Tuning a minibinder against a Paracoccaceae ABC transporter

The target is an ABC transporter protein from Paracoccaceae, and the sequence used here may be just one domain of it. The binding site spans helices, strands and loops, mixing hydrophobic patches with several arginines.

Target sequence: MRNNTGLSRRVFLSLAAAFAAAAIQPTRIWATMTMDAATNVVARLVGELYTVINSGRPEAQMYSEFEDLLDRYADMPIIAQSVLGADWRRASDGQRRTFVNVFKAYISRKYGSRFRDLVGGRIEVEGSRTIRSFFEVTSVAHLRGEAPFEIVWLVSDGSGEARIFNLIIEGINLRTTEAEEVGALLDRNRGDIDAMIADLRNAS

Starting minibinder, 74 residues long: MAGPYDDDEEVEELRRNPPAREELPANAQAFADRLKASGVRDAWEKFDLADELAREFGITNPAFVNELVFHYVI

A model of the two together, with the target as the first chain:
């Protein structure tokens, strides 16, 4: 299958324009997160994600760059705590910090392996709404040869800035999915957190 | 004596279907309000304060503490 150069240019120009507009930040957003601020953090992440995808770098370097995006745009300690669930409370400080880093790397590989499917596609950010104390940002992914599908980004400001803390992809809550997978790893290791972390480090 | 959300199964149901904040037990509401009002932004410091407040407000199930932070604080 050949990539249409004209289509790729339109996708890049559209994302670049949206990213450039989102990069102009109103100073008042730092005092109170708004629907615009939540939408803008997702738009910036999507723009930077496509820069990584289109860089032509080997997959391992792409995964490392995605980890850097997660550090800037996501609340990884909160996500990891939620994913480990009750077992977080019995984990030592050292185990918690190691798990957060290993889980981040795992997420990068797991979802980054799908980045090849994004080449020549686009993610169009549509808008946001308030849910309790956070925002849902809705987007539509357009992939070559696939029906469009929805990605919903959950954004909060509890960290002092707008950060993503969950995703819903085609109605599947990634927090729930990842908690089940980590729980299964932990069960296979008879509740041994260090052994689960070792298995997670080797998983793809 | 077992209280609301002492059972892991109740906490798992909350995880899937979080109730409105006003439907939480009074001690859980106080926990979430105090932690949010603290203004603590750093996740690791927030975890430490959550542990302290859980003791203060008598929240005994560790999983419930985590779900309170995730759904009602951040």

All structures and binding effects here are computed rather than measured, so they may be mistaken. Each design is made from the best one so far, called the parent, and compared with it. Every residue mentioned with a number above 74 belongs to the target, and the rest belong to the binder.

The first design changes Asn66 to Asp and His71 to Asn, both in the binder's fourth helix, and the predicted binding call is a gain. Asn66 lay against target Gln81 and hydrogen-bonded to the Gly85 backbone, whereas Asp66 forms a salt bridge with Arg89. Asn71 makes a backbone hydrogen bond with target Arg132, which the histidine only grazed. Either mutation could be responsible, and both carry forward.

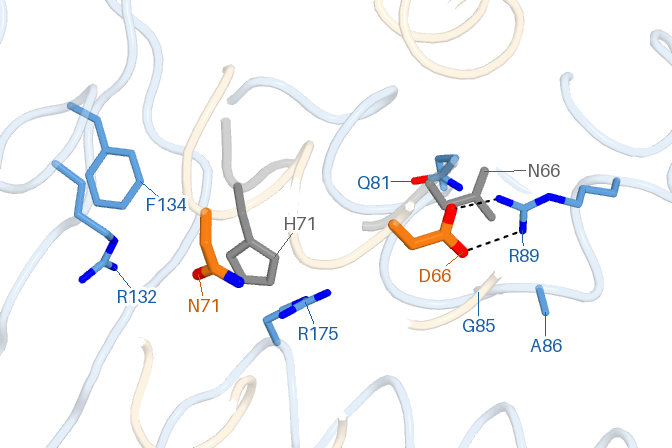
Asn66 to Asp and His71 to Asn near target Gln81, Arg89 and Arg132, with old side chains gray, new ones orange and target residues blue. Dashes in these pictures mark polar contacts in a single prediction; some don't hold up in repeat predictions, and the text doesn't count them.

After Lys36 to Ala in the second helix and Phe47 to Ala in the third, the modelled interface is plausibly as stable as before. Lys36 had only a glancing contact with target Ser133 to lose. Position 47 keeps target Gln81 and trades Ile78 for Trp88. The parent stays.

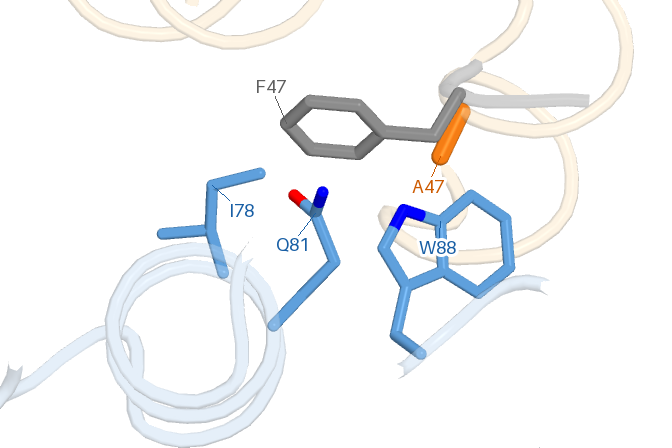
Phe47 to Ala beside target Ile78, Gln81 and Trp88.

On this prediction, Tyr72 to Asn would make binding about the same. The tyrosine, in the fourth helix, rested on target Arg132, while the asparagine just brushes Gly158. The binder shifts and its Arg15 gains hydrogen bonds to target Ser82, which may offset the lost packing. The mutation is not kept.

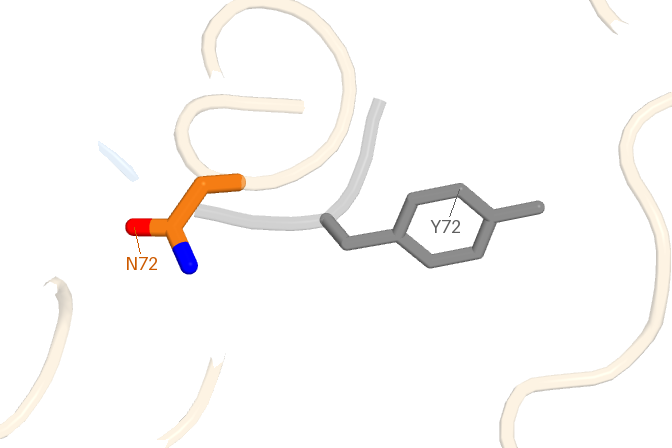
Tyr72 to Asn, with the old binder laid onto the new pose.

The computed binding call for Arg15 to Gln with Trp44 to Ile is essentially no change. In the first helix, Gln15 loosens the contact with target Arg175. In the third, Ile44 still meets target Trp88, Arg96 and Arg97 but gives up Pro77 and Val100. A smaller hydrophobic side chain seems adequate here, and the parent stands.

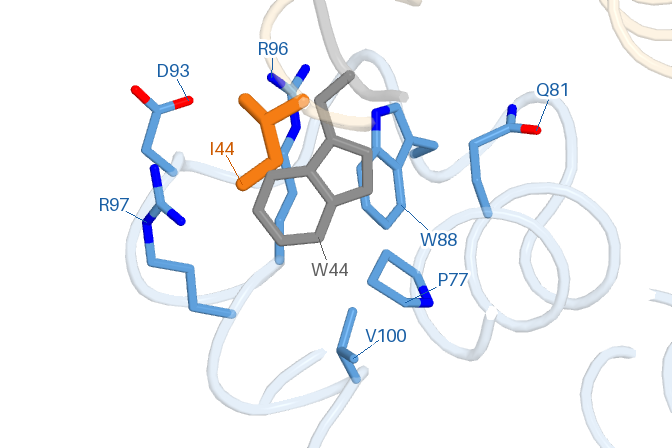
Trp44 to Ile among target Pro77, Trp88, Arg96, Arg97 and Val100.

With Asp48 to Glu in the third helix, the predicted interface is about as stable as before. The longer side chain turns a faint contact with target Arg96 into a salt bridge. The cost of ordering a flexible side chain and stripping away its water may cancel the benefit. Asp48 remains.

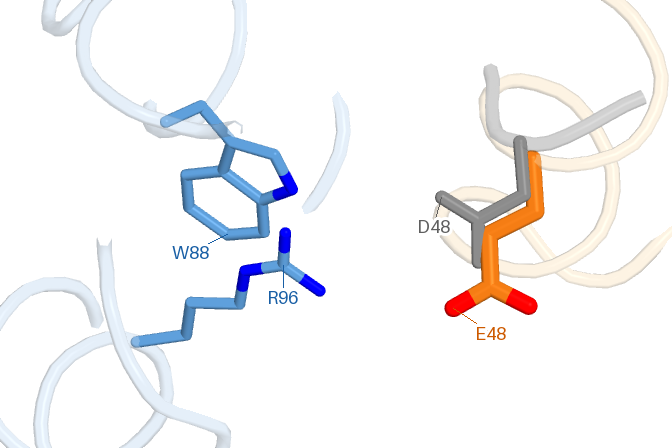
Asp48 to Glu near target Trp88 and Arg96.

Arg15 to Asn with Ala43 to Met is expected to make little difference to binding. Asn15 hydrogen-bonds to target Arg175 where the arginine had leaned on it. In the third helix, Ala43 touched target Pro77 and Ile78, and the bulkier methionine holds only Ile78. Neither mutation is kept.

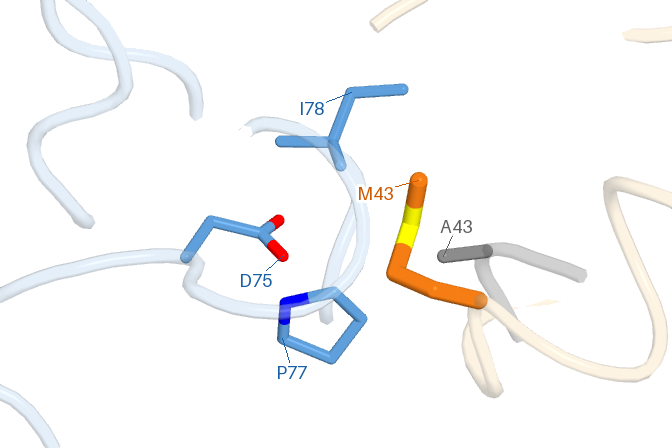
Ala43 to Met beside target Asp75, Pro77 and Ile78.

For Ile74 to Gly, at the binder's C-terminus, the predicted call is a gain. Isoleucine sat against target Ile78 and Phe165 and made backbone hydrogen bonds with Ser133 and Ser156, while glycine only skims the surface. Binder Asn71 gains a hydrogen bond to target Arg132, but the changes are mostly losses and do not readily explain the result. This becomes the parent.

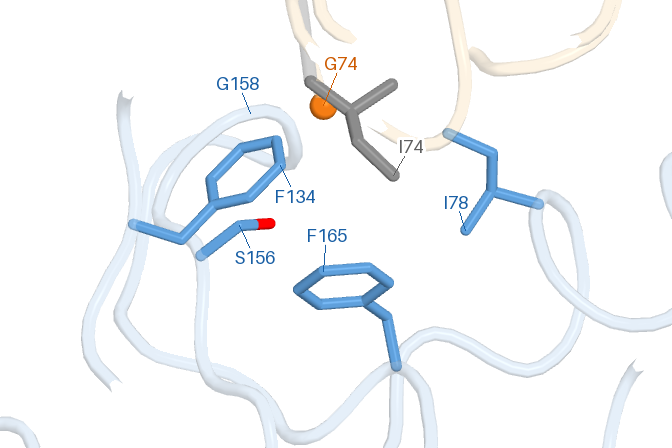
Ile74 to Gly near target Ile78, Ser156 and Phe165.

After Trp44 to Phe and Pro62 to Trp, the modelled interface is plausibly more stable. Phe44 keeps target Arg96 and Val100, leaves Gln81, and picks up Trp88 and Arg97. In the fourth helix, Trp62 lies against target Arg89, which proline hardly reached, and binder Asp66 adds a hydrogen bond to Gln81. Aromatic faces pair well with arginine, so either ring could be helping. Both join the parent.

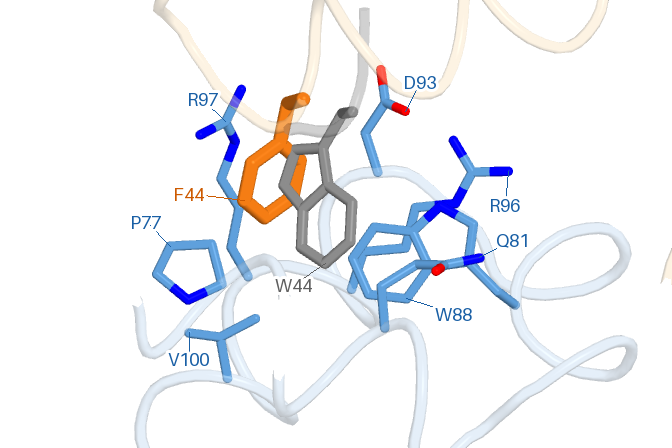
Trp44 to Phe among target Trp88, Arg96, Arg97 and Val100.

On this prediction, Phe70 to Glu would make binding far weaker. From the fourth helix, the phenylalanine nestles against target Ser82, Phe165, Asn166 and Arg175. The variant cannot be placed reliably on the target, so its contacts are unknown. A likely cause is the loss of ring packing, along with a charge forced into a partly hydrophobic spot. The parent keeps Phe70.

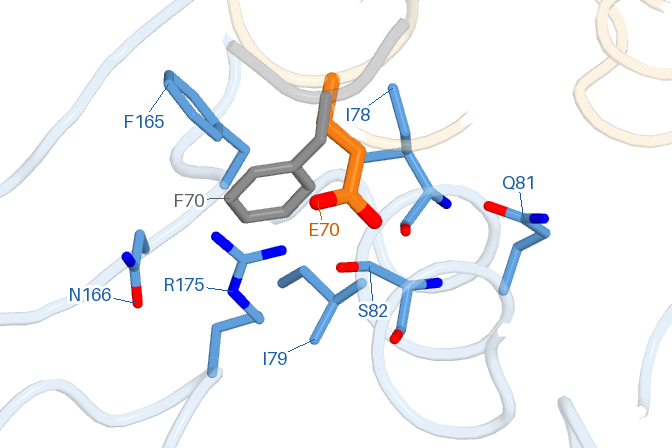
Phe70 to Glu, laid onto the parent's pose, near target Ser82, Phe165, Asn166 and Arg175.

The computed binding call for Thr60 to Ser with Phe70 to Glu is a large loss. Thr60 lies in a loop with no lasting target contact, and again no trustworthy binding arrangement emerges. Glu70 alone did the same, so there is no need to blame the serine. Both are dropped.

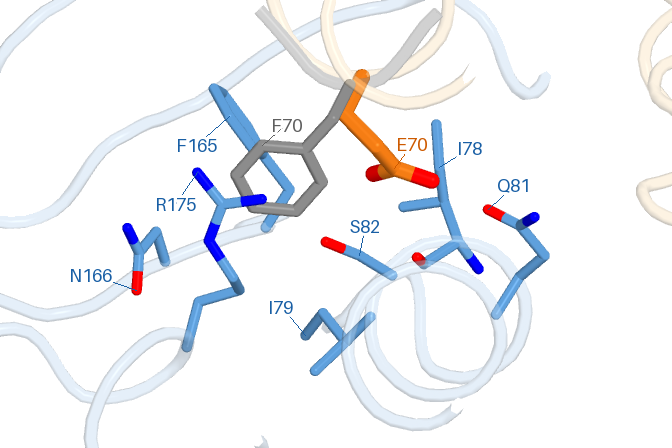
Phe70 to Glu in the double mutant, laid onto the parent's pose, near target Ser82, Phe165 and Arg175.

The predicted interface after Asn71 to Asp is plausibly as stable as the parent's. The backbone hydrogen bond with target Arg132 survives, and salt bridges form with Arg132 and Arg175. As at binder position 48, extra charge pairing brings no clear benefit, and Asn71 stays.

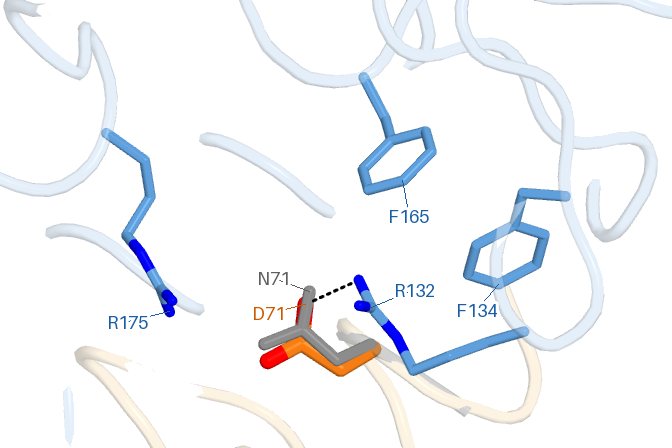
Asn71 to Asp near target Arg132 and Arg175.

Tyr72 to Phe would, as modelled, leave binding much the same. The ring still rests on target Arg132, and a backbone hydrogen bond with Ser133 appears. The tyrosine's hydroxyl seems dispensable, but the parent is unchanged.

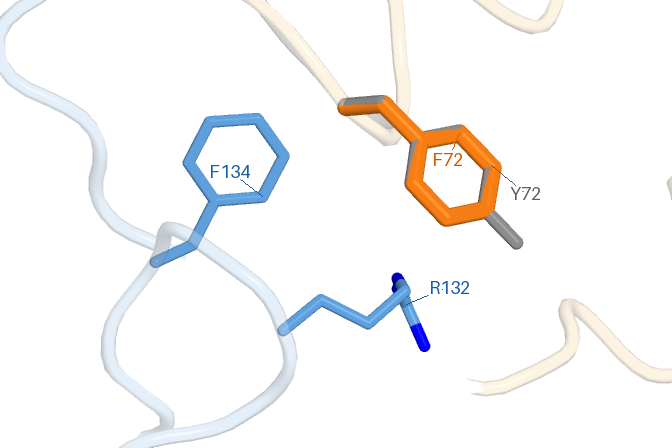
Tyr72 to Phe beside target Arg132 and Phe134.

For Arg41 to Gln with Tyr72 to Arg, the predicted call is a large loss. Position 41, in a binder loop, keeps target Gly160 but loses Ser159. Arg72 leaves target Arg132 for Ile78 and a salt bridge with Asp75, and the backbone hydrogen bond of binder Asn71 moves from Arg132 to Ser133. Either mutation could carry the cost, and neither is kept.

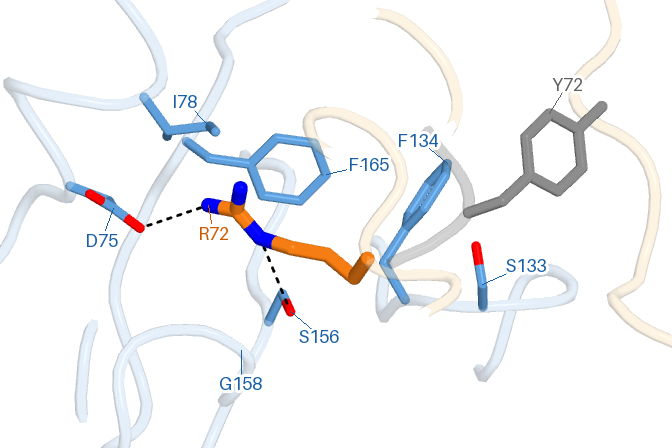
Tyr72 to Arg near target Asp75, Ile78 and Ser133.

After Phe47 to Val and Asp66 to Glu, the computed interface is plausibly less stable. Phe47 spanned target Pro77, Ile78, Gln81 and Trp88, whereas valine reaches only Gln81. Glu66 preserves the bonds to target Gln81 and Arg89. Lost packing is a tempting explanation, but Ala47 was tolerated in an earlier parent, so the longer acid may matter too. The parent stands.

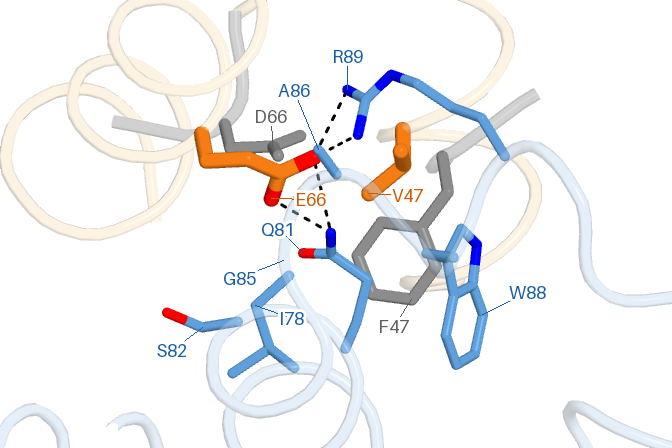
Phe47 to Val and Asp66 to Glu near target Ile78, Gln81, Trp88 and Arg89.

On this prediction, Val65 to Asn with Tyr72 to Ile would make binding much weaker. Val65 grazed target Arg89 and Tyr72 lay on Arg132, but neither replacement holds a contact. The binder shifts, and its Arg41 leaves target Ser159 and Gly160. Since Asn72 was tolerated earlier, ring loss alone is an incomplete explanation. These substitutions might also unsettle the fourth helix, and both are discarded.

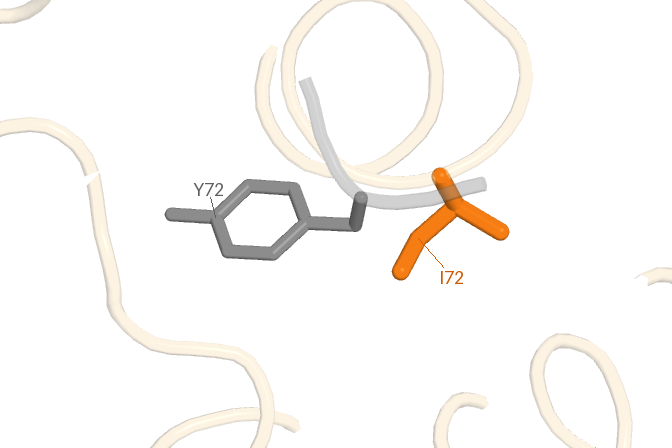
Tyr72 to Ile, with the old binder laid onto the new pose.

The modelled binding call for Phe70 to Thr with Asn71 to Asp is a heavy loss. Of the ring's target partners, threonine retains only Phe165, while position 71 moves from Arg132 to Ser133 and Phe134. Asp71 alone was neutral, which points to the missing ring as the main cause. The parent stays.

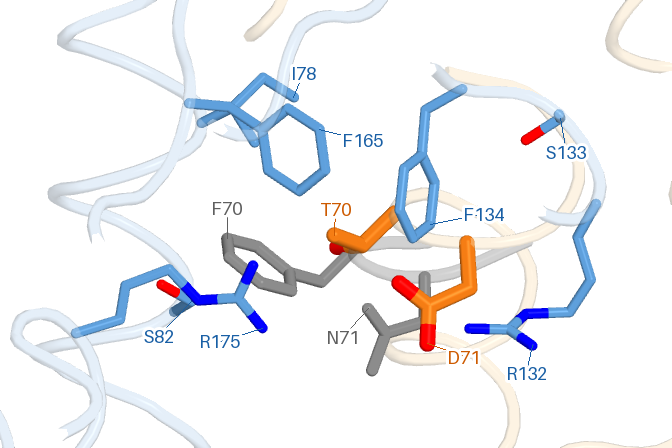
Phe70 to Thr and Asn71 to Asp near target Arg132, Ser133, Phe134 and Phe165.

With Asp66 to Glu and Asn71 to Gln, the predicted interface is plausibly less stable. Glu66 keeps the hydrogen bond to target Gln81 but loses the Arg89 salt bridge, and Gln71 trades Arg132 for Ser133 and Phe134 as the binder shifts. Each side chain grows by just one carbon, suggesting that reach matters at one or both positions. Neither is carried forward.

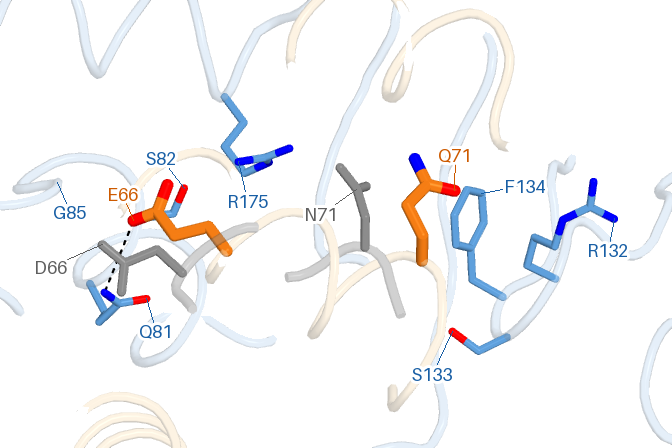
Asp66 to Glu and Asn71 to Gln near target Gln81, Ser82, Ser133 and Phe134.

Asp66 to Asn with Phe70 to His is expected to make binding far weaker. Asn66 still hydrogen-bonds to target Gln81 but has no charge to pair with Arg89. His70 keeps target Ser82 and Arg175 and hydrogen-bonds to Gln81 and the Ile78 backbone, yet loses Phe165 and Asn166. The new polar bonds apparently cannot cover the combined losses, and the design is set aside.

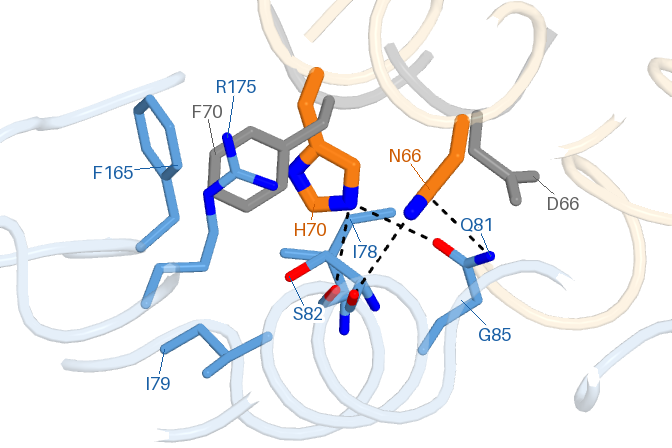
Asp66 to Asn and Phe70 to His near target Ile78, Gln81, Ser82 and Phe165.

The best design overall carries Trp44 to Phe, Pro62 to Trp, Asn66 to Asp, His71 to Asn and Ile74 to Gly. It is predicted to bind far better than the starting design, with a confidently modelled interface.

Final sequence: MAGPYDDDEEVEELRRNPPAREELPANAQAFADRLKASGVRDAFEKFDLADELAREFGITNWAFVDELVFNYVG

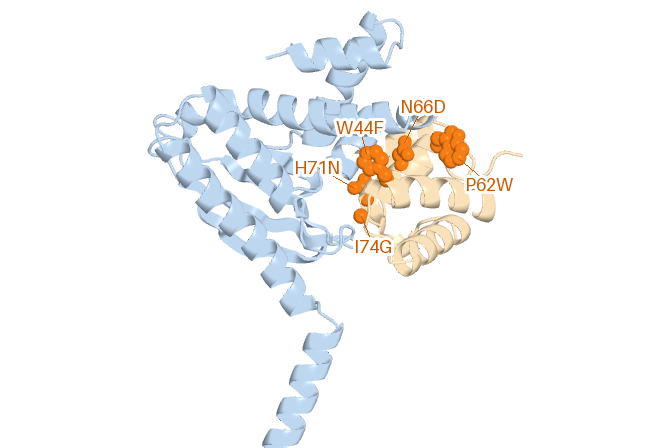
The final complex, with the target pale blue, the binder pale orange and side chains that differ from the start as orange spheres.

Above all, the predictions favor a hydrophobic ring at binder position 70, set against target Ser82, Phe165, Asn166 and Arg175. Every design with Glu, Thr or His there fares far worse. They also favor Phe44 against target Trp88, Arg96, Arg97 and Val100, Trp62 and a short acid at 66 around target Arg89, and a short polar residue at 71 beside Arg132. Those choices arrived in pairs, so their individual shares are unknown. Glycine is preferred to isoleucine at the C-terminus.

Binder Phe47 and an aromatic residue at 72 add packing, though each could be replaced in an earlier parent, and Arg41 covers the target loop at Ser159 and Gly160. The predictions argue against the combinations that lengthen positions 66 and 71, put Val at 47, or put Arg or Ile at 72. They also give little reason to add salt bridges for their own sake: despite all the target's arginines, new ones from positions 48 and 71 leave predicted binding about where it was.